# A nanobody against ribosomal protein uS15c

The surface this nanobody covers is mostly helical: an acidic edge, a leucine-rich stretch bordered by arginines, and a methionine-containing patch beside the C-terminal tail. It belongs to the small ribosomal subunit protein uS15c from Mamiellales, possibly a single domain of it. All structures and binding effects described here are computed, not measured.

Target sequence: MTRPNLDDESIQMFKTGPNDTGSSSLQIALLTKRIESLTEHLLVNKKDYACQRGLRILLGQRSRLMKYLMKKDRAEYERVMDGLNLRIKSA

Starting nanobody: QVQLVESGGGLVQAGGSLRLSCAASGFIFSMVLMAWYRQAPGKEREWVAAIVLSKGKTKYADSVKGRFTISRDNAKNTVYLQMNSLKPEDTAVYYCYVISEDQYWGQGTQVTVSA

Predicted starting complex, target first:
């Protein structure tokens, strides 16, 4: 799996400025693209257990960044959640 | 923490239909793939169908294509497996499975198809 291109239009909307290459919002967006790629791969290659493990690791990394962003900047957290369709209703 | 609750299993005659449900609850904002597996007595657990939650793309095991349909209801956080034209070889415990930060399995629901 290759890393998503930082210049991808779907990623650029999450930059916090024109030179942003490492903010939490951008990192969450990049992780989301990798997660989507691995998920599509697993749909076809369901016995690829190394990919399953890698996917869970990426999901954990994203979850920690999202929790950090939520504490640091709630408005930005909401923007990222909405832009990436990461909202799943909980009880 | 994600909890998965299956329902809809039971006893049905061959050619009949059942609809399984898997309701997800808890903190699941990073759910990406839900799947159904099944395990018949004396056999290994086998994959049946899956759905990519973000895009709705589905895939089926060859043994169930054309008979089973996986779907989701985002408002209820529920995934369904519509099982039509059931055969005795479909008899198994059916498990809901989710990939999130961890792997989550439901407790299973028994499906028994009599000849």
């Amino acid at each position: 799996m290759t890393r998503p291109n930082l210049d991808d239009e779907s990623i650029q909307m999450f930059k916090t400025g024109p030179n942003d290459t490492g903010s939490s919002s951008l990192q969450i967006a990049l992780l989301t693209k990798r997660i989507e790629s691995l998920t599509e791969h697993l749909l076809v290659n369901k016995k690829d257990y190394a990919c399953q493990r890698g996917l869970r690791i990426l999901l954990g990394q994203r979850s920690r960044l999202m929790k950090y962003l939520m504490k640091k900047d709630r408005a930005e957290y909401e923007r990222v959640m909405d832009g990436l369709n990461l909202r799943i209703k909980s009880a | 923490q994600v909890q998965l609750v299956e329902s809809g299993g039971g006893l049905v005659q061959a050619g009949g239909s059942l609809r399984l449900s898997c309701a997800a609850s808890g903190f699941i904002f990073s759910m990406v793939l839900m799947a159904w597996y099944r395990q018949a007595p004396g056999k290994e657990r086998e994959w049946v169908a899956a759905i990519v939650l973000s895009k709705g793309k589905t895939k089926y095991a060859d043994s169930v294509k054309g008979r089973f349909t996986i779907s989701r209801d985002n408002a209820k956080n529920t995934v369904y497996l519509q099982m039509n034209s059931l055969k005795p070889e479909d008899t198994a415990v059916y498990y809901c499975y989710v990939i999130s930060e961890d792997q989550y399995w439901g407790q299973g629901t028994q499906v028994t198809v009599s000849a």

Numbering is sequential along each chain, without an antibody scheme. Each design changes the nanobody and is compared with the best design so far.

At the start, the nanobody's CDR1 sets Phe29 against target Ser63, Met66 and Met81. In CDR2, Lys55 and Lys57 form salt bridges with target Glu40. In CDR3, Ile99 meets target Leu55 and Arg56, and Glu101 hydrogen-bonds to target Ser63.

## The binding loops and the acidic edge

If F27L and S30I were the only differences from the starting design, would predicted binding remain the same? Yes, about the same, so neither is kept. In CDR1, Leu27 meets target Ile88, whereas Phe27 only grazed Lys67. Ile30 reaches target Met66, Met81 and Leu86, where serine made little contact. However, the nanobody repositions and Val32 leaves target Thr39 and Leu59, so gains may offset losses.

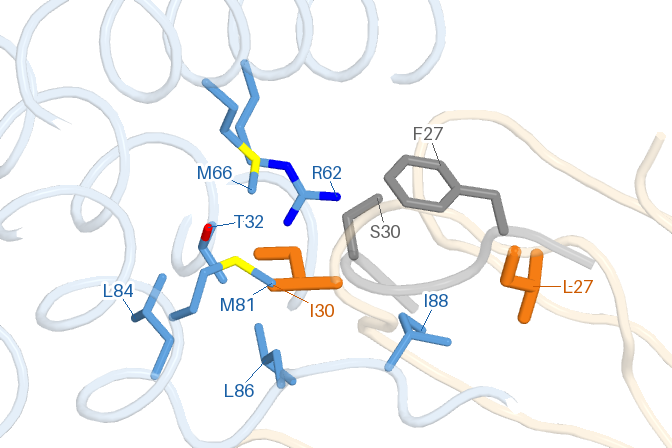
F27L and S30I near target Met66, Met81, Leu86 and Ile88, with the old binder laid onto the new pose, old side chains gray, new ones orange and target residues blue. Throughout, dashed lines are the polar contacts of just the one model drawn; only those that persist from model to model count as bonds in the text.

Is the K57H, I99W variant predicted to be the better binder? No, far worse, and it is dropped. No reliable placement emerges, so its contacts are unknown. Histidine is mostly uncharged and poorly replaces Lys57 opposite target Glu40, while tryptophan may be too bulky for Ile99's place by target Leu55 and Arg56. Neither change can be blamed alone.

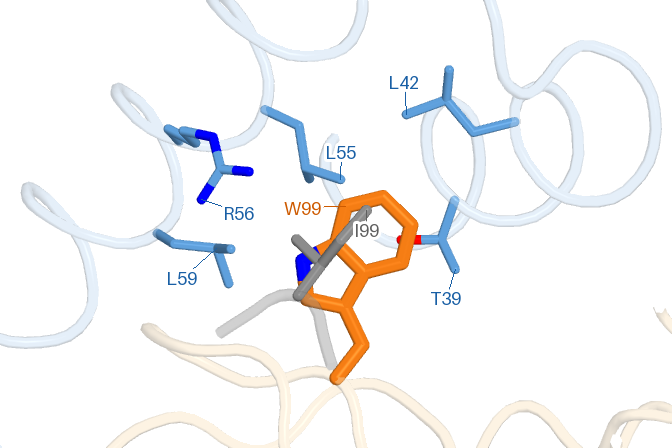
I99W with target Leu42, Leu55, Arg56 and Leu59.

How do G26I and S54R look for binding? Promising: predicted binding improves, and both are carried forward. Position 26 has no lasting contact before or after. In CDR2, Ser54 also had none, but Arg54 forms a salt bridge with target Glu36, rests against Asn85 and hydrogen-bonds to its backbone. A long, positive side chain suits this acidic edge and is the likelier contributor, though it is not tested alone.

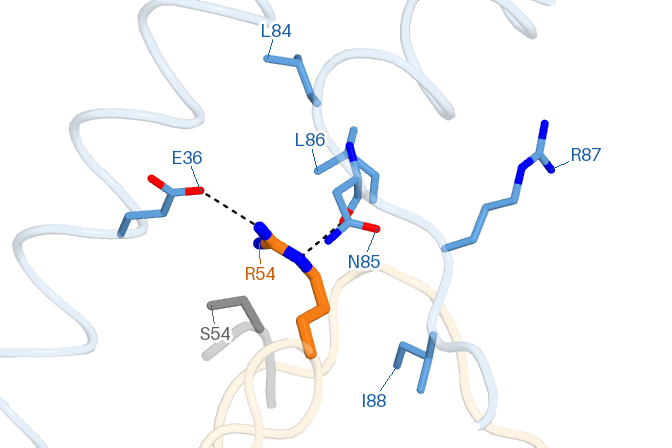
S54R with target Glu36, Asn85 and Leu86.

Is predicted binding preserved, improved or reduced following R54E and E101D? Greatly reduced, with no dependable arrangement of the complex, so both are discarded. Glu54 would put a negative charge where arginine paired with target Glu36. Asp101 is shorter than the glutamate that lay along target Leu59 and Gly60 and bonded to Ser63. Repulsion and lost reach are both plausible causes.

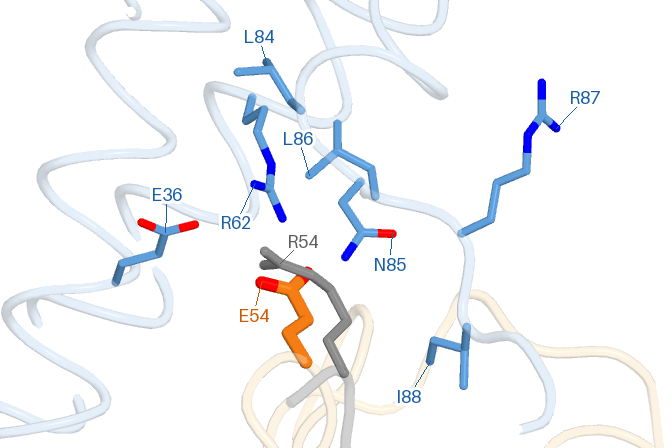
R54E, laid onto the earlier design's pose, with target Glu36 and Asn85.

With F29N and K57L as the only differences, would modelled binding stay the same? No, it would decrease, and neither stays. Phe29 lay against target Arg62, Ser63 and Met66; the smaller, polar asparagine sits by Leu86 and Ile88 instead. Leu57 touches target Glu40 but cannot form a salt bridge, although Lys55 supplies one. Arg54 also loses target Asn85. Withdrawing a large nonpolar group from Met66 may be part of the cost.

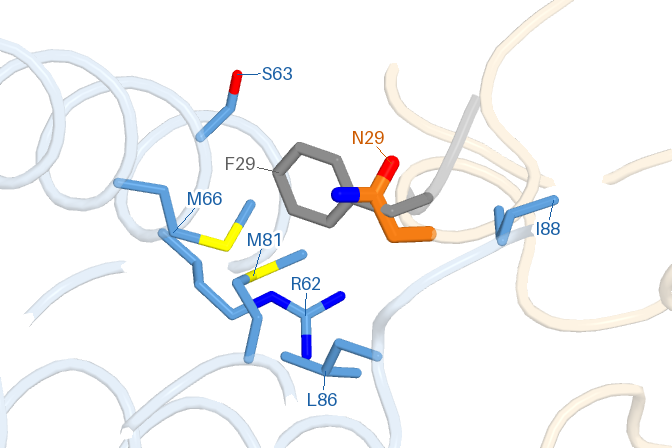
F29N with target Arg62, Ser63, Met66, Leu86 and Ile88.

## CDR1 and the target's tail

Is the I28V, S30R variant expected to bind better? No, worse, so it is set aside. Val28 settles against target Ile88, which Ile28 only brushed. Arg30 finds no stable partner, whereas serine lightly touched target Leu59, Arg62 and Ser63. Phe27 loses target Ile88 and Phe29 loses Arg62 and Ser63, suggesting a disturbed loop.

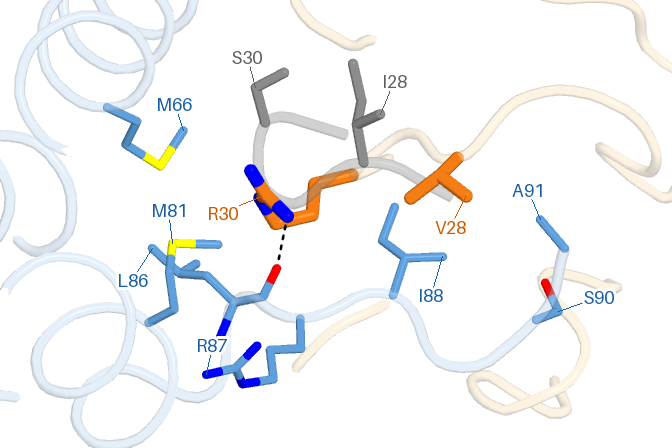
I28V and S30R near target Met66, Leu86 and Ile88, with the old binder laid onto the new pose.

How does S30R look when paired with I99S? Unremarkable, with predicted binding about unchanged, and the pair is not kept. Arg30 now reaches target Met66, while the small Ser99 gives up isoleucine's contacts with target Gln52 and Arg56 and only skims Thr39. The nanobody shifts, bringing Val32 to target Glu36 and Leu33 to Thr39 and Glu40. This may compensate, so the result says little about serine in the original orientation.

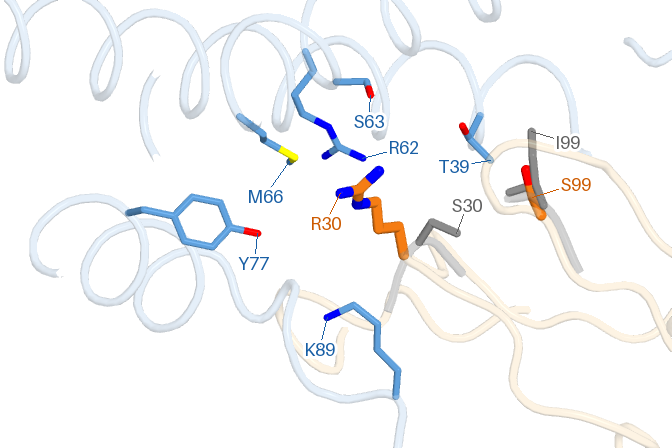
S30R and I99S near target Thr39, Arg62 and Met66, with the old binder laid onto the new pose.

Do R54S and S100D preserve, improve or reduce computed binding? They reduce it sharply and are dropped. Ser54 is too short and uncharged to keep arginine's bonds to target Glu36 and Asn85. In CDR3, Asp100 only grazes target Arg56 and Leu59, as serine did. The lost salt bridge is the visible difference, but an aspartate without a charged partner could also be costly.

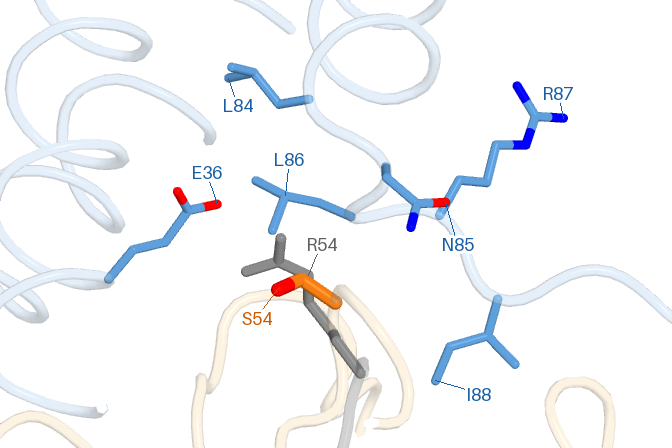
R54S with target Glu36, Asn85 and Leu86.

If only F27A and I28L differed, would predicted binding hold steady? No, it would fall, so neither is adopted. Ala27 loses the ring's contact with target Ile88, and Leu28 stays as marginal there as isoleucine. Phe29 moves from target Arg62 toward Ile88, and Arg54 no longer leans on Asn85. A large residue at 27 may help shape CDR1.

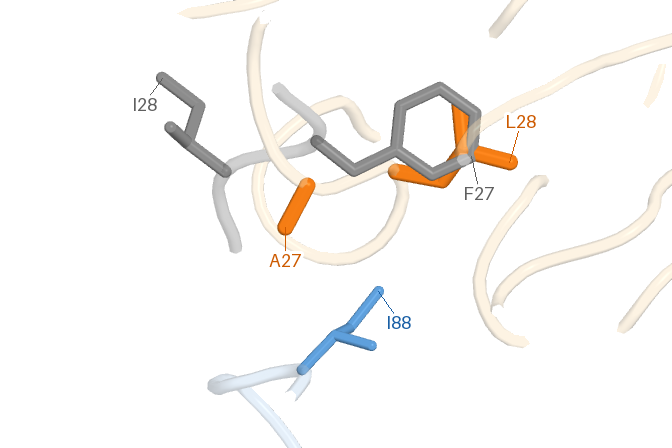
F27A and I28L near target Ile88, with the old binder laid onto the new pose.

## The leucine-rich stretch

Is the I28T, I99F variant predicted to be the better binder? Yes, and it becomes the best design so far. Thr28 hardly touches target Ile88, like its predecessor. Ile99 reached target Gln52 and Arg56; Phe99 keeps these and adds Leu42, Leu55 and Leu59. Phe29's backbone also gains a hydrogen bond to target Arg62. Covering the leucines with a flat, nonpolar ring is the likeliest explanation, though the threonine may contribute.

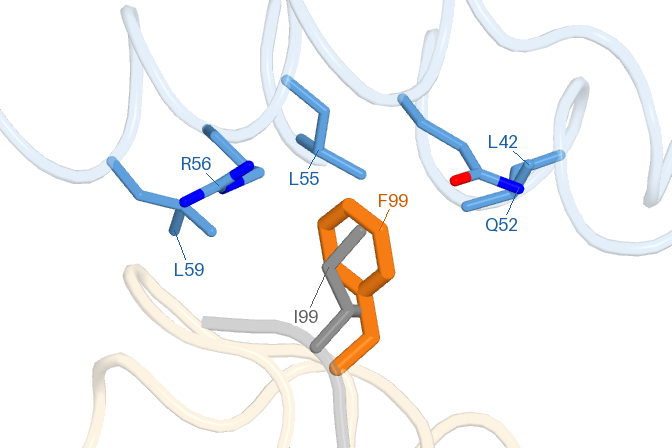
I99F with target Leu42, Gln52, Leu55, Arg56 and Leu59.

How do S30Y and V32I look for binding? Very poor; modelled binding deteriorates greatly, and both are discarded. Tyr30 only skims target Leu59 and loses serine's light contact with Arg62 and Ser63. Ile32 keeps valine's contacts with target Thr39 and Leu59 and adds Leu55, but Phe99 loses Leu59. Crowding is possible, although these modest shifts do not explain so large a drop.

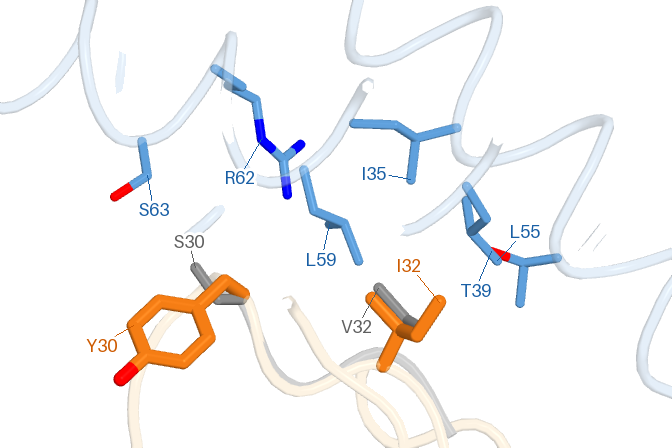
S30Y and V32I with target Thr39, Leu55, Leu59 and Arg62.

Is expected binding preserved, improved or reduced after F99I and E101D? Reduced, so Phe99 and Glu101 stay. Ile99 retains only target Gln52, giving up the leucines and Arg56. Asp101 still meets target Leu59 but loses Gly60 and the hydrogen bonds to Arg56 and Ser63. Asp102's salt bridge with target Arg56 also goes. Both smaller side chains seem to fall short of the helix.

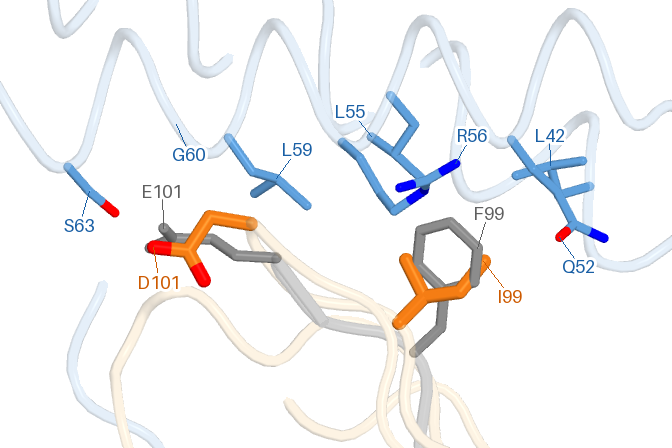
F99I and E101D with target Leu42, Gln52, Leu55, Arg56, Leu59 and Ser63.

## The methionine patch and the CDR2 edge

Were F29M and K57P the only differences, would predicted binding remain the same? Yes, roughly, and neither is retained. Met29 keeps the backbone bond to target Arg62 and the contacts with Met66 and Met81, though not Ser63 or Leu86. Pro57 loses the salt bridge with target Glu40 and only brushes Leu43. Methionine appears to be a fair nonpolar substitute, and that salt bridge seems dispensable here.

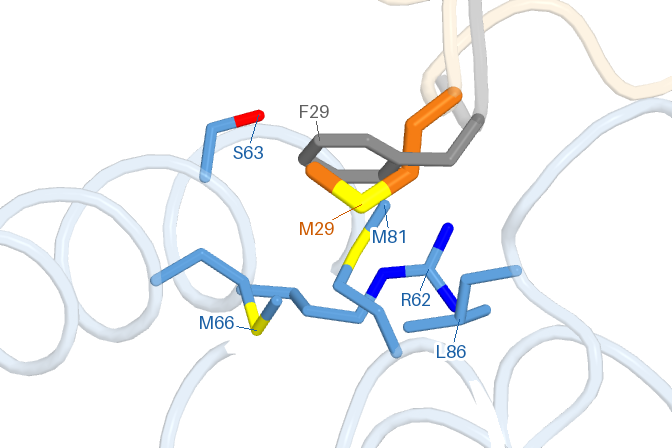
F29M with target Arg62, Met66, Met81 and Leu86.

With Phe99 in place, is the R54S, S100D variant predicted to bind better? No, far worse, and it is dropped again. Ser54 loses arginine's salt bridge with target Glu36 and its hydrogen bond, now to the Leu84 backbone. Asp100 loses even serine's slight contact with target Arg56 and Leu59, and Glu101 lets go of target Ser63. The pair is costly in both backgrounds, but its members remain unseparated.

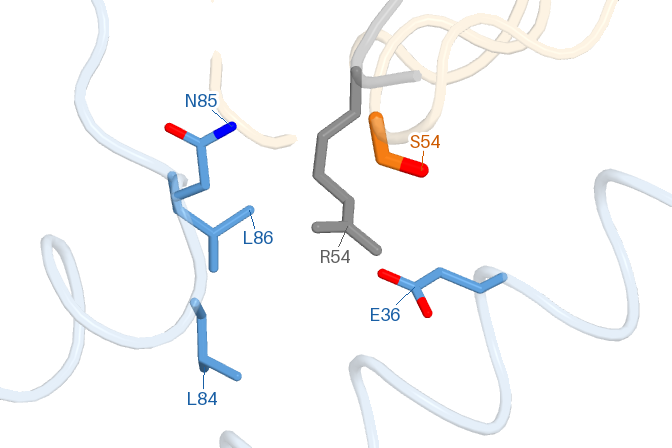
R54S with target Glu36, Leu84 and Asn85.

How do F29L and S30F look? Poor; computed binding weakens, and neither is kept. Leu29 leaves the methionine patch, loses the backbone bond to target Arg62 and only grazes Leu86 and Ile88. Phe30, replacing a lightly engaged serine, takes over target Met66 and Met81. A ring apparently serves this patch less well from position 30.

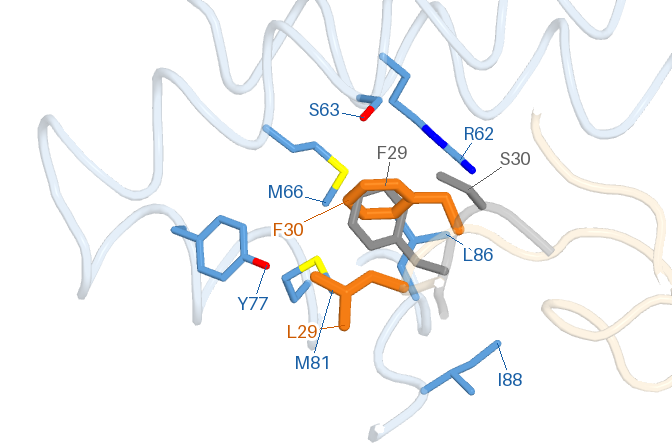
F29L and S30F with target Arg62, Met66, Met81, Leu86 and Ile88.

Is predicted binding preserved, improved or reduced following L33S and K55R? Preserved, so the best design so far stands. In CDR1, Ser33 gives up leucine's contact with target Leu43 and most of that with Thr39. Lys55 paired with target Glu36; Arg55 lies against it, forms a salt bridge with Glu40 and hydrogen-bonds to Asn5. Phe99 loses target Leu42 and Leu59. Polar gains may balance nonpolar losses.

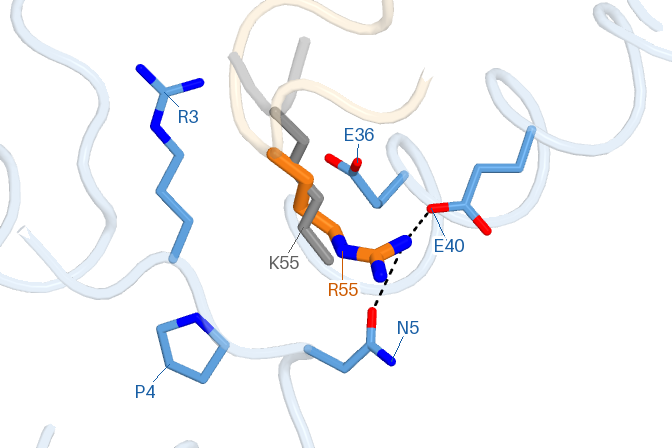
K55R with target Asn5, Glu36 and Glu40.

If F27Y and F29Y were the only differences, would modelled binding remain the same? No, it would increase, and both are kept. Each adds a hydroxyl to a ring. Tyr27 loses contact with target Ile88, while Tyr29 keeps phenylalanine's backbone bond to target Arg62 and its contacts with Ser63, Met66, Met81 and Leu86. No new interaction appears, so the contacts do not explain the gain.

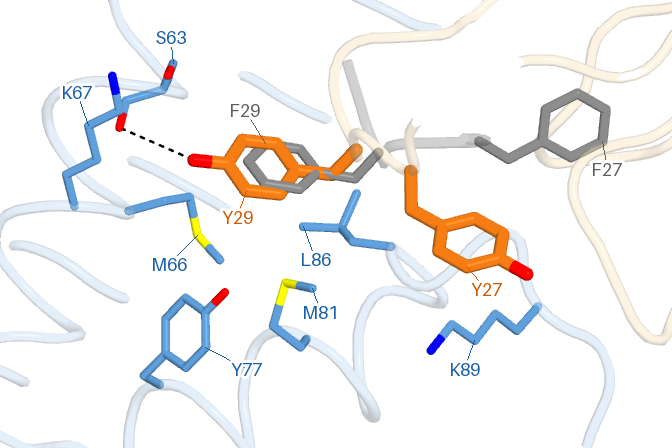
F27Y and F29Y with target Ser63, Met66, Met81 and Leu86.

## The whole interface

This last design is the best overall, carrying G26I, F27Y, I28T, F29Y, S54R and I99F. It is predicted to bind far better than the starting nanobody, with moderate confidence in the modelled interface.

Final nanobody: QVQLVESGGGLVQAGGSLRLSCAASIYTYSMVLMAWYRQAPGKEREWVAAIVLRKGKTKYADSVKGRFTISRDNAKNTVYLQMNSLKPEDTAVYYCYVFSEDQYWGQGTQVTVSA

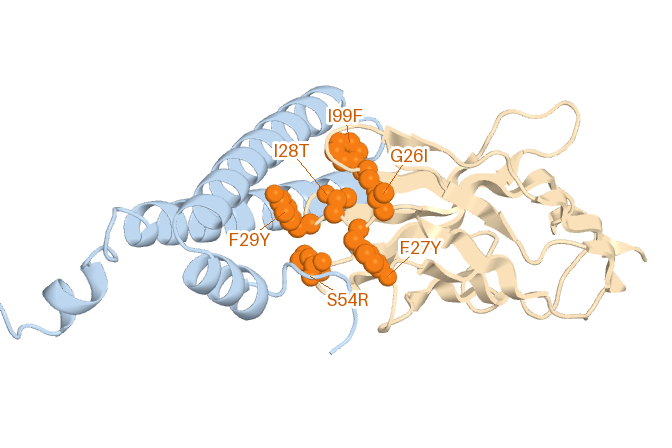
The final complex, with the target pale blue, the binder pale orange and side chains that differ from the start as orange spheres.

The predictions favor covering two nonpolar areas of the target. At nanobody position 29, an aromatic ring suits target Met66, Met81 and Leu86, with methionine apparently tolerated. At 99, phenylalanine spans target Leu42, Leu55 and Leu59. Nearby, nanobody Val32 meets target Thr39 and Leu59, and Glu101 has the length to bond to target Ser63.

At the acidic edge, the predictions favor arginine at nanobody position 54. Its salt bridge with target Glu36 recurs in earlier models, but in the final one it only rests against Leu86, so charge may not be the whole reason. Nanobody Lys57 pairs with target Glu40 yet seems replaceable.

Because changes came in pairs, the cautions are tentative. The predictions favor avoiding acidic residues at nanobody positions 54 and 100, aspartate at 101, tryptophan at 99, asparagine or leucine at 29, and alanine at 27. They also favor leaving Ser30 small, since no design that enlarges it improves predicted binding.